# Mutating a nanobody against a Bacillales methyltransferase

The target, a SAM-dependent methyltransferase from Bacillales: MTTSGQNILNRLIEQAKSPRGFLGSIMLGIMNRAHEGMNRWALELNPVQAGSVILDVGCGGGRAIQNLSRINPKGKICGIDYSHQAVTDSIRNNKEKVEQGIVEIRQASVSEVPYSKEYFDLITAFQTHYFWPDLEHDISELHRVLKPSGQLMIVSEQYKMNYHMKNYESQHDMLHLLERSGFRDVSVFEKEKRGWLCFLAIK

The starting binder, a nanobody (VHH): QVQLQESGGGLVQPGGSLRLSCAASGSISRIYKMGWYRQAPGKQRELVAAIRSRGRTTYADSVKGRFTISRDNAKNTVYLQMNSLKPEDTAVYYCTALVKGSSEKYWGQGTQVTVSS

Backbone model:
Amino acid sequence: MTTSGQNILNRLIEQAKSPRGFLGSIMLGIMNRAHEGMNRWALELNPVQAGSVILDVGCGGGRAIQNLSRINPKGKICGIDYSHQAVTDSIRNNKEKVEQGIVEIRQASVSEVPYSKEYFDLITAFQTHYFWPDLEHDISELHRVLKPSGQLMIVSEQYKMNYHMKNYESQHDMLHLLERSGFRDVSVFEKEKRGWLCFLAIK
Amino acid sequence: QVQLQESGGGLVQPGGSLRLSCAASGSISRIYKMGWYRQAPGKQRELVAAIRSRGRTTYADSVKGRFTISRDNAKNTVYLQMNSLKPEDTAVYYCTALVKGSSEKYWGQGTQVTVSS
């Protein structure tokens, strides 16, 4: 991506954060469709085991939770987000499954996950780790709530890592952090032409 | 580039057993995970079993307790021992390999398993 392309991309990012009018709505729609493709790509590389207990960190409006609950029969999906509004939206968008107890959504910081140790088979973070308050501590908290042999899957875009993650811009920085935090079988997968990354780590 | 060669498919009666093999060659040091998918006529392809390089395994619910995936690291070969076979297990079985850094899985050509009296 050229310097000129980076400036254009920065303007698009600003528009997506606070979209206004018709143009902002179009740009938000394009980005949402691209993110769905990326998340599907990652889940095809690392399919969900049916019956899993899953935590989605930074669940936003609950789109990923909808997808996870569809492909995880007989399982449970938990979501956390720091934003009260995101939690409210996510519950509304998953109302039937929340009422059935299949989906559970809580307002919480990743720094203090409101679940006991060794509770989850899989933790997903779809483009949310850029905004965690203390990446090293937060990764350790996720390690705590994973079962032995549980998996952490972090899906990200390289350009957003470049933009948001000062000391963890490279794939190697993330791999090293995950290893240092006690994870095993740590690896990254990349769709280079799209700039998509999928980090996998096993407790 | 990884190449995958499957063997061991065939016709078997209900209740019988088969052992599938998948030998990996080429750039095998970067293989993160190997596994088996199957596709029955008119159905979507589904994960059957997978094994990571450190030996941890995953199974579809429909095959747990009947199928066992294993790996011989010296031969870079994974096996799928299929016991107590049912007509519902009839499918083309595909070996797969997930390579570190790749954007998609490598796939073998598939081997037919038919469970029929």

The nanobody's three binding loops, CDR1 to CDR3, meet a mixed surface on the target: a strand running through V188, F189 and E190, a loop carrying R184 and D185, and a helix ending at L45 that leads into the loop from N46 to Q49. All structures and binding effects described here come from computer prediction, not from experiment.

Each candidate is built on the best design so far, called the reference, and compared with it. Mutated residues belong to the binder, and the partners they contact belong to the target. Numbering is sequential along each chain rather than by an antibody scheme.

## R52→K

R52 in CDR2 forms a salt bridge with the target's D185 and lies against I202. Carrying R52→K, the binder is predicted to be greatly impaired. The model cannot place it reliably, so there are no new contacts to read. Lysine keeps the charge, but this particular interface may depend on arginine's broader tip.

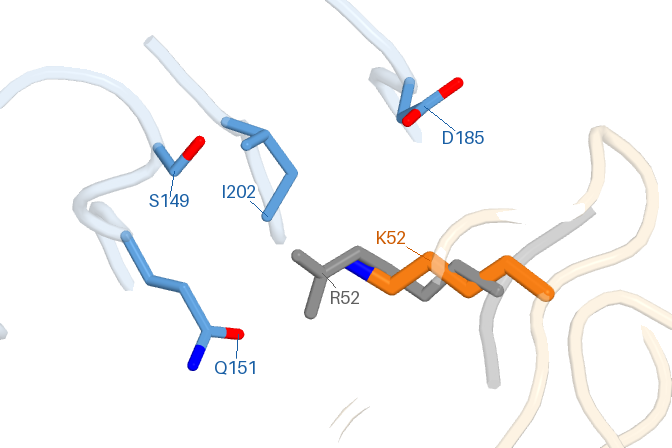
R52→K near target S149, Q151, D185 and I202, with the old side chain gray, the new one orange and target residues blue. Only one of the repeated predictions is pictured each time, with dashes for its possible hydrogen bonds; the description keeps to bonds found in a majority of the models.

## Y59→F and L98→N

Y59 in CDR2 hydrogen-bonds to Q49 through its backbone, and L98 in CDR3 rests on F189. Under these mutations, predicted binding is far worse, with no dependable placement. Polar asparagine is a plausible mismatch for the F189 ring, although either change could be responsible.

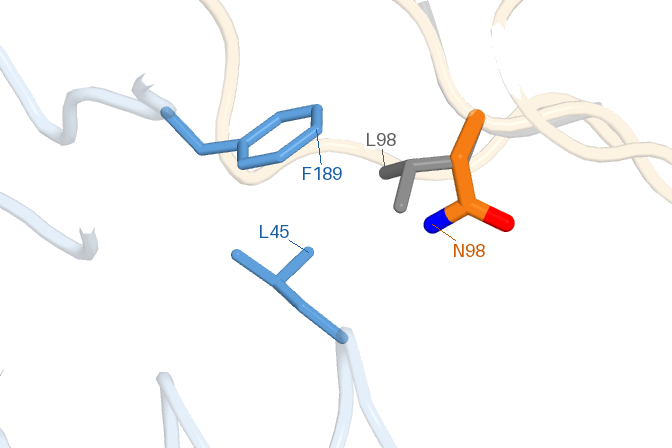
L98→N, overlaid on the reference pose, with target L45 and F189.

## R54→V, K100→N, G101→R and S103→G

R54 in CDR2 pairs with D185 but sits near the like-charged R184. In CDR3, K100 grazes S187 to F189, G101 bonds backbone to backbone with V188, and S103 meets W41 and K191. In this variant, the modelled association is much weaker than in the reference. Its pose is uncertain, and the four effects cannot be separated.

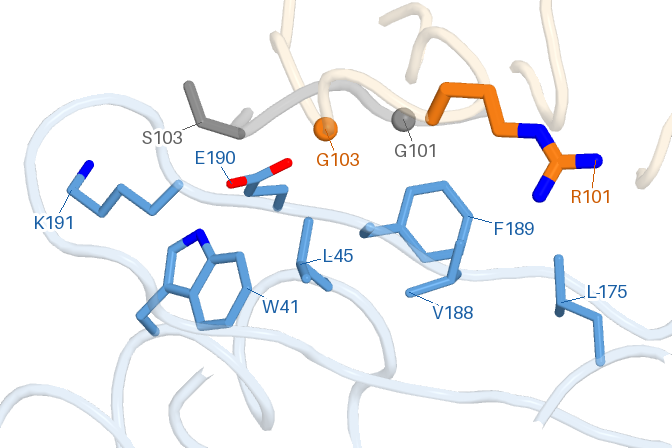
G101→R and S103→G beside target W41, L45 and V188 to K191.

## V99→L and K100→L

Both CDR3 residues only brush the target strand, V99 at F189 and K100 along S187 to F189. The predicted result is a large loss relative to the reference, and no trustworthy complex emerges. Such faint contacts do not explain the drop; the loop's shape may be affected.

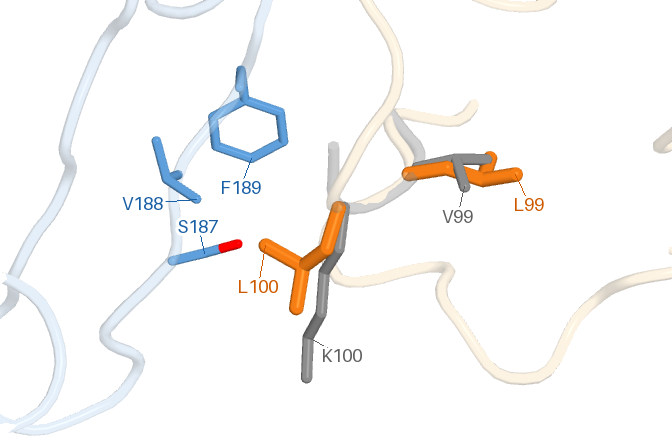
V99→L and K100→L, overlaid on the reference pose, with target S187, V188 and F189.

## Y59→R and G101→I

Both original residues bond through their backbones, Y59 to Q49 and G101 to V188. Carrying the pair, the binder is severely impaired in the prediction and has no settled position. Isoleucine branches close to the backbone and might hinder strand pairing, but it is not tested alone.

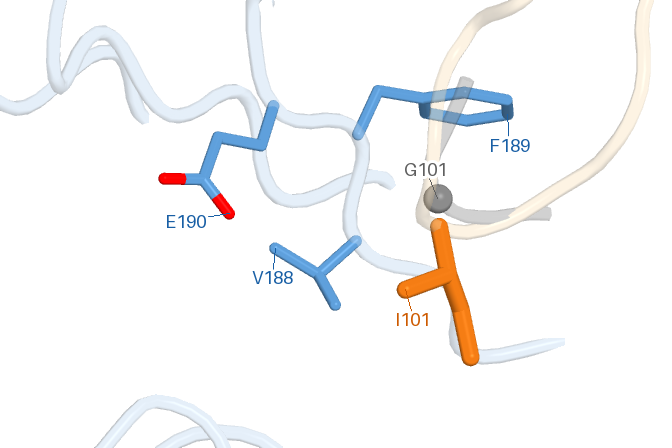
G101→I beside target V188, F189 and E190.

## V99→T, K100→S, G101→T and S102→P

V99 and K100 skim the target strand, while G101 and S102 make backbone hydrogen bonds with V188 and E190. Under these mutations, computed binding is much worse and the placement unreliable. Proline lacks a backbone amide hydrogen and stiffens the chain, making it one suspect.

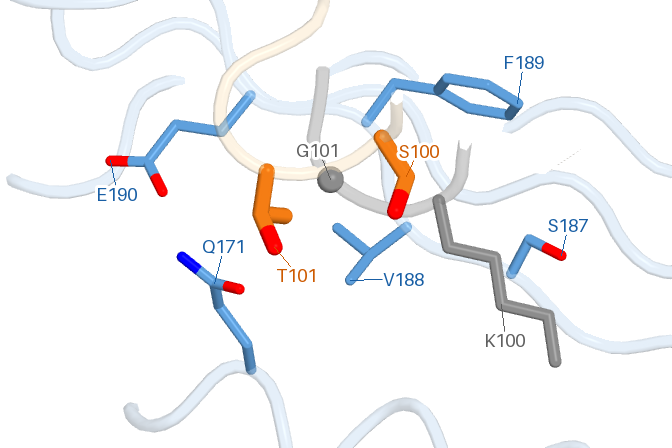
K100→S and G101→T near target Q171 and S187 to E190.

## Y32→R and S103→G

Y32 in CDR1 hydrogen-bonds to the D185 backbone and covers D185, S187, F189 and L200. S103 bonds to W41 through its backbone and leans on K191. This variant's predicted hold is far weaker than the reference's, with no clear pose. Arginine may be a poor substitute for a ring on this partly hydrophobic patch.

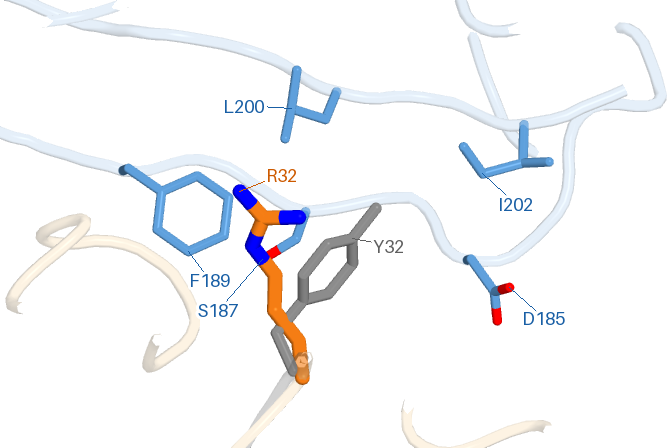
Y32→R, overlaid on the reference pose, with target D185, S187, F189, L200 and I202.

## Y32→S and S102→N

Y32 spans the patch around F189 and L200, and S102 pairs with the E190 backbone. The computed result is a steep loss, leaving the binder's position in doubt. Serine is probably too small to cover the patch. Both Y32 replacements fit a need for the ring, though each has a companion mutation.

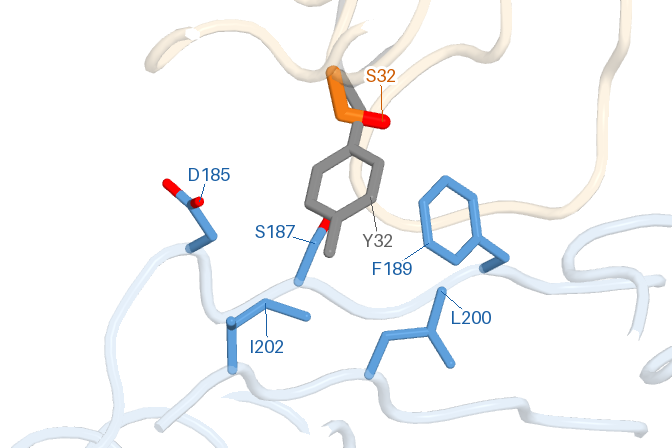
Y32→S, overlaid on the reference pose, with target D185, S187, F189, L200 and I202.

## R52→A, L98→I, S102→L and S103→V

R52 pairs with D185, L98 contacts F189, and the two serines bond through their backbones to E190 and W41. Carrying all four mutations, the binder is predicted to be greatly impaired, and no credible arrangement is found. Losing the salt bridge while reshaping CDR3 may disturb too much at once.

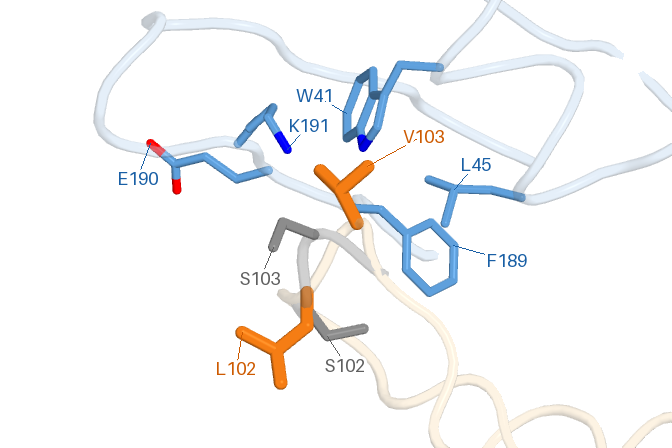
S102→L and S103→V, overlaid on the reference pose, with target W41, L45 and F189 to K191.

## K100→E and G101→T

K100 lightly contacts the strand to which G101 bonds at V188. Under these mutations, predicted binding is far worse and the pose unresolved. A negative charge near the target's E190 could be unfavorable, as could threonine's branching. The starting design remains the reference.

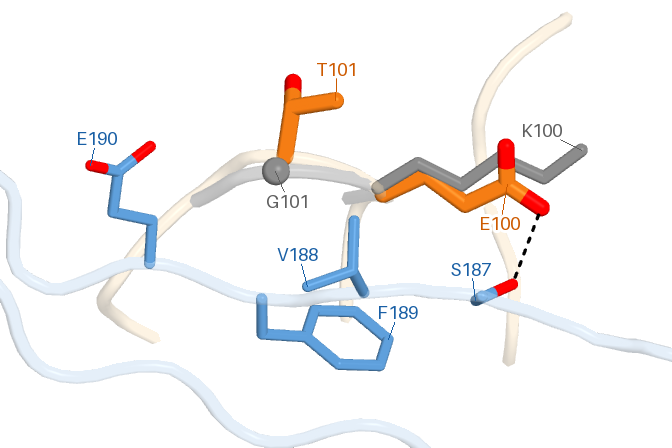
K100→E and G101→T beside target S187 to E190.

## R56→L and Y59→N

R56 in CDR2 rests on S149, close to the positive R184, and Y59 bonds to Q49 through its backbone. In this variant, the predicted association is stronger, and it becomes the reference.

L56 keeps the S149 contact and N59 keeps the backbone bond. Relief of repulsion from R184 is a likely contribution, although the two mutations arrive together.

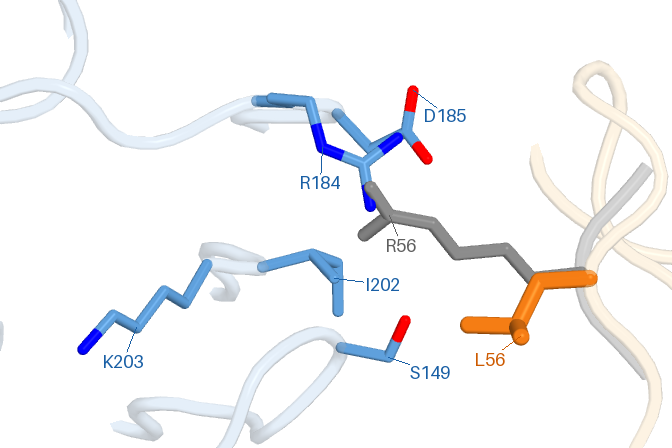
R56→L near target S149, R184, D185, I202 and K203.

## L98→M

L98 lies against the F189 ring. The predicted result of this single mutation is a large loss, with no reliable pose. Methionine is also hydrophobic, so the position seems to need leucine's shape as well. That would fit the earlier asparagine and isoleucine candidates.

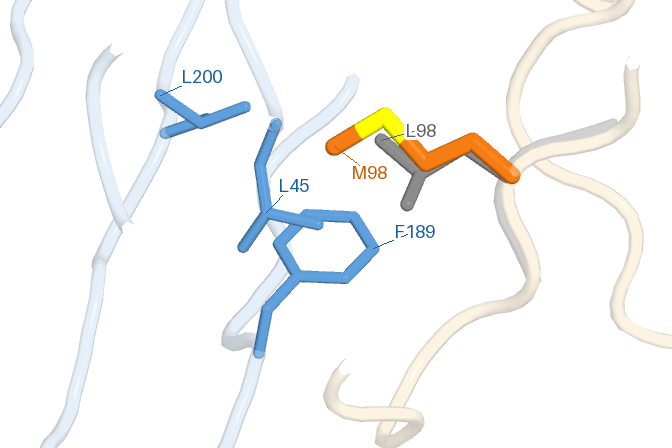
L98→M beside target L45, F189 and L200.

## N59→Y and S103→G

N59 bonds to Q49, and S103 contacts W41 and K191. Carrying these mutations, the binder is impaired in predicted binding, so neither is kept.

Y59 now only grazes Q49, and G103 brushes L45 and F189. The binder appears to shift: Y32 loses D185, K33 trades its bond to N46 for one to the L45 backbone, L56 reaches Q151, and L98 reaches L45. The lost hydrogen bonds may outweigh the new contacts.

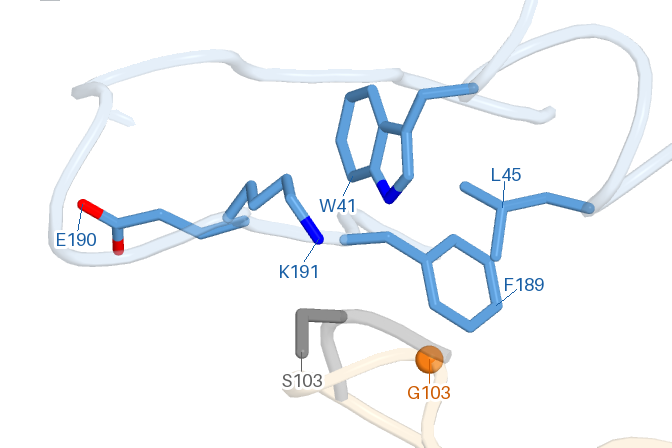
S103→G near target W41, L45 and F189 to K191.

## K33→M, R54→V, G101→R and S103→G

K33 in CDR1 hydrogen-bonds to N46, and R54 lies on D185 near R184. G101 pairs with V188, and S103 contacts W41 and K191. Under these mutations, predicted binding is far better, and all four enter the reference.

M33 rests on P47, and V54 keeps contact with D185 without placing a positive charge near R184. The R101 backbone pairs with E190 instead of V188, while G103 skims L45 and F189. Elsewhere, L56 gains Q151, L98 gains L45, and framework D61 forms a salt bridge with the target's K74. Y32 gives up D185 and S187.

The pattern suggests a reseated binder, and no single mutation can take the credit. Three of them fared badly alongside K100→N in the starting design, so their value apparently depends on the surrounding sequence.

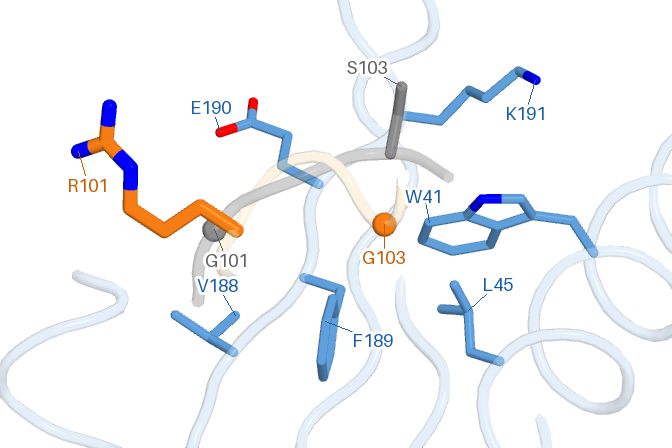
G101→R and S103→G beside target W41, L45 and V188 to K191.

## R52→K in the current reference

R52 now hydrogen-bonds to Q151 as well as pairing with D185 and touching I202. In the lysine variant, the modelled association is stronger, and the mutation is carried forward.

K52 leaves D185 and I202 and hydrogen-bonds to both N46 and Q151. The same mutation was very costly in the starting design. The rearranged interface probably depends less on the salt bridge and lets lysine reach these two amides.

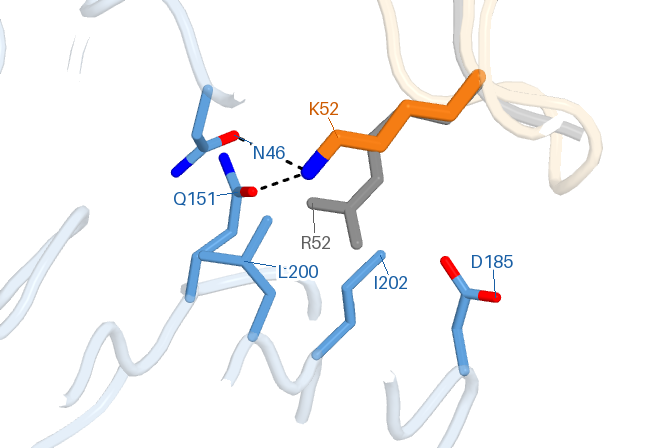
R52→K among target N46, Q151, D185, L200 and I202.

## T57→S and N59→Q

In CDR2, T57 brushes Q49 and N59 bonds to it through the backbone. The predicted result is approximate parity, and the reference stays. S57 and Q59 reproduce both contacts, as might be expected of conservative changes where the backbone makes the bond.

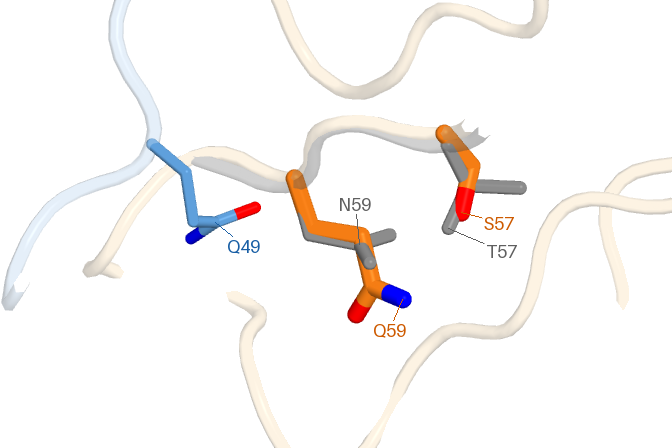
T57→S and N59→Q beside target Q49.

## L56→F and R101→S

L56 rests on Q151. R101 hydrogen-bonds to Q171 and holds E190 through both a backbone bond and a salt bridge. Carrying these mutations, the binder is impaired in predicted binding, and the reference is retained.

F56 still contacts Q151. S101 keeps the backbone bond but loses the salt bridge and the bond to Q171. Those losses are the likelier cause, though an effect of phenylalanine is not excluded.

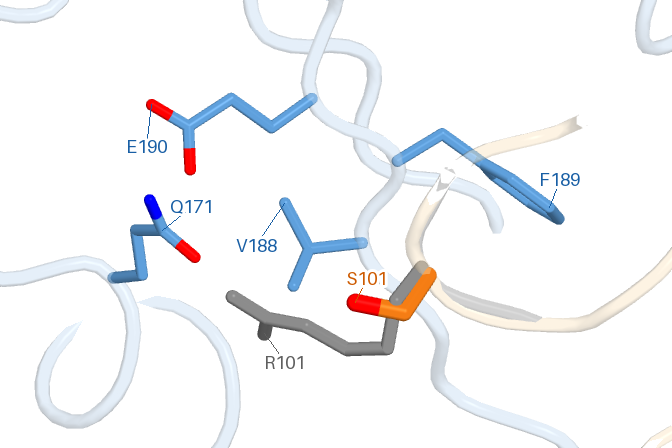
R101→S near target Q171, V188, F189 and E190.

## The resulting design

The best design carries K33→M, R52→K, R54→V, R56→L, Y59→N, G101→R and S103→G. Its interface is modelled with confidence, and it is predicted to bind far better than the starting nanobody.

Its sequence: QVQLQESGGGLVQPGGSLRLSCAASGSISRIYMMGWYRQAPGKQRELVAAIKSVGLTTNADSVKGRFTISRDNAKNTVYLQMNSLKPEDTAVYYCTALVKRSGEKYWGQGTQVTVSS

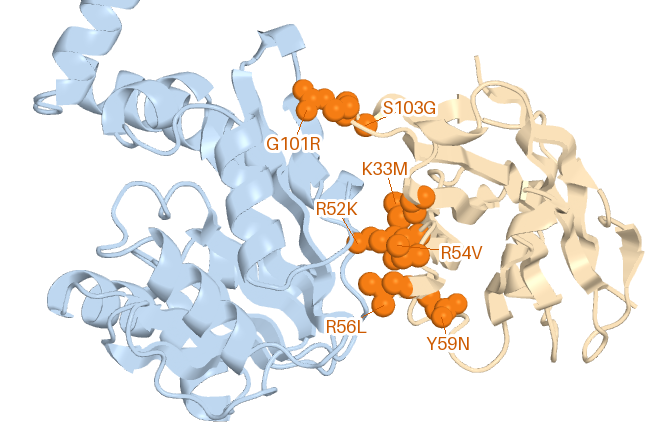
The final complex, with the target pale blue, the binder pale orange and side chains that differ from the start as orange spheres.

## What the target asks of a binder

The predictions favor hydrophobic cover for the target's F189, L200, L45 and P47. On the binder, this means the Y32 ring over F189 and L200, leucine specifically at 98 against L45 and F189, and M33 with framework L47 on P47.

Polar anchors surround that core. The favored design has an arginine at 101 that engages the target's E190 and Q171, an acidic D61 opposite K74, and a backbone bond from 59 to Q49, where asparagine and glutamine serve about equally. Lysine at 52 suits N46 and Q151, but is favored only after the interface has rearranged. Uncharged side chains at 54 and 56 and glycine at 103 belong to the preferred combination, without individual proof.

The predictions argue against positive charge near the target's R184, against replacing Y32 or L98, and against trimming R101. Changes at binder positions 99, 100 and 102 appear only in candidates with large predicted losses, so they call for caution. Any mutation is best judged in the sequence that will carry it.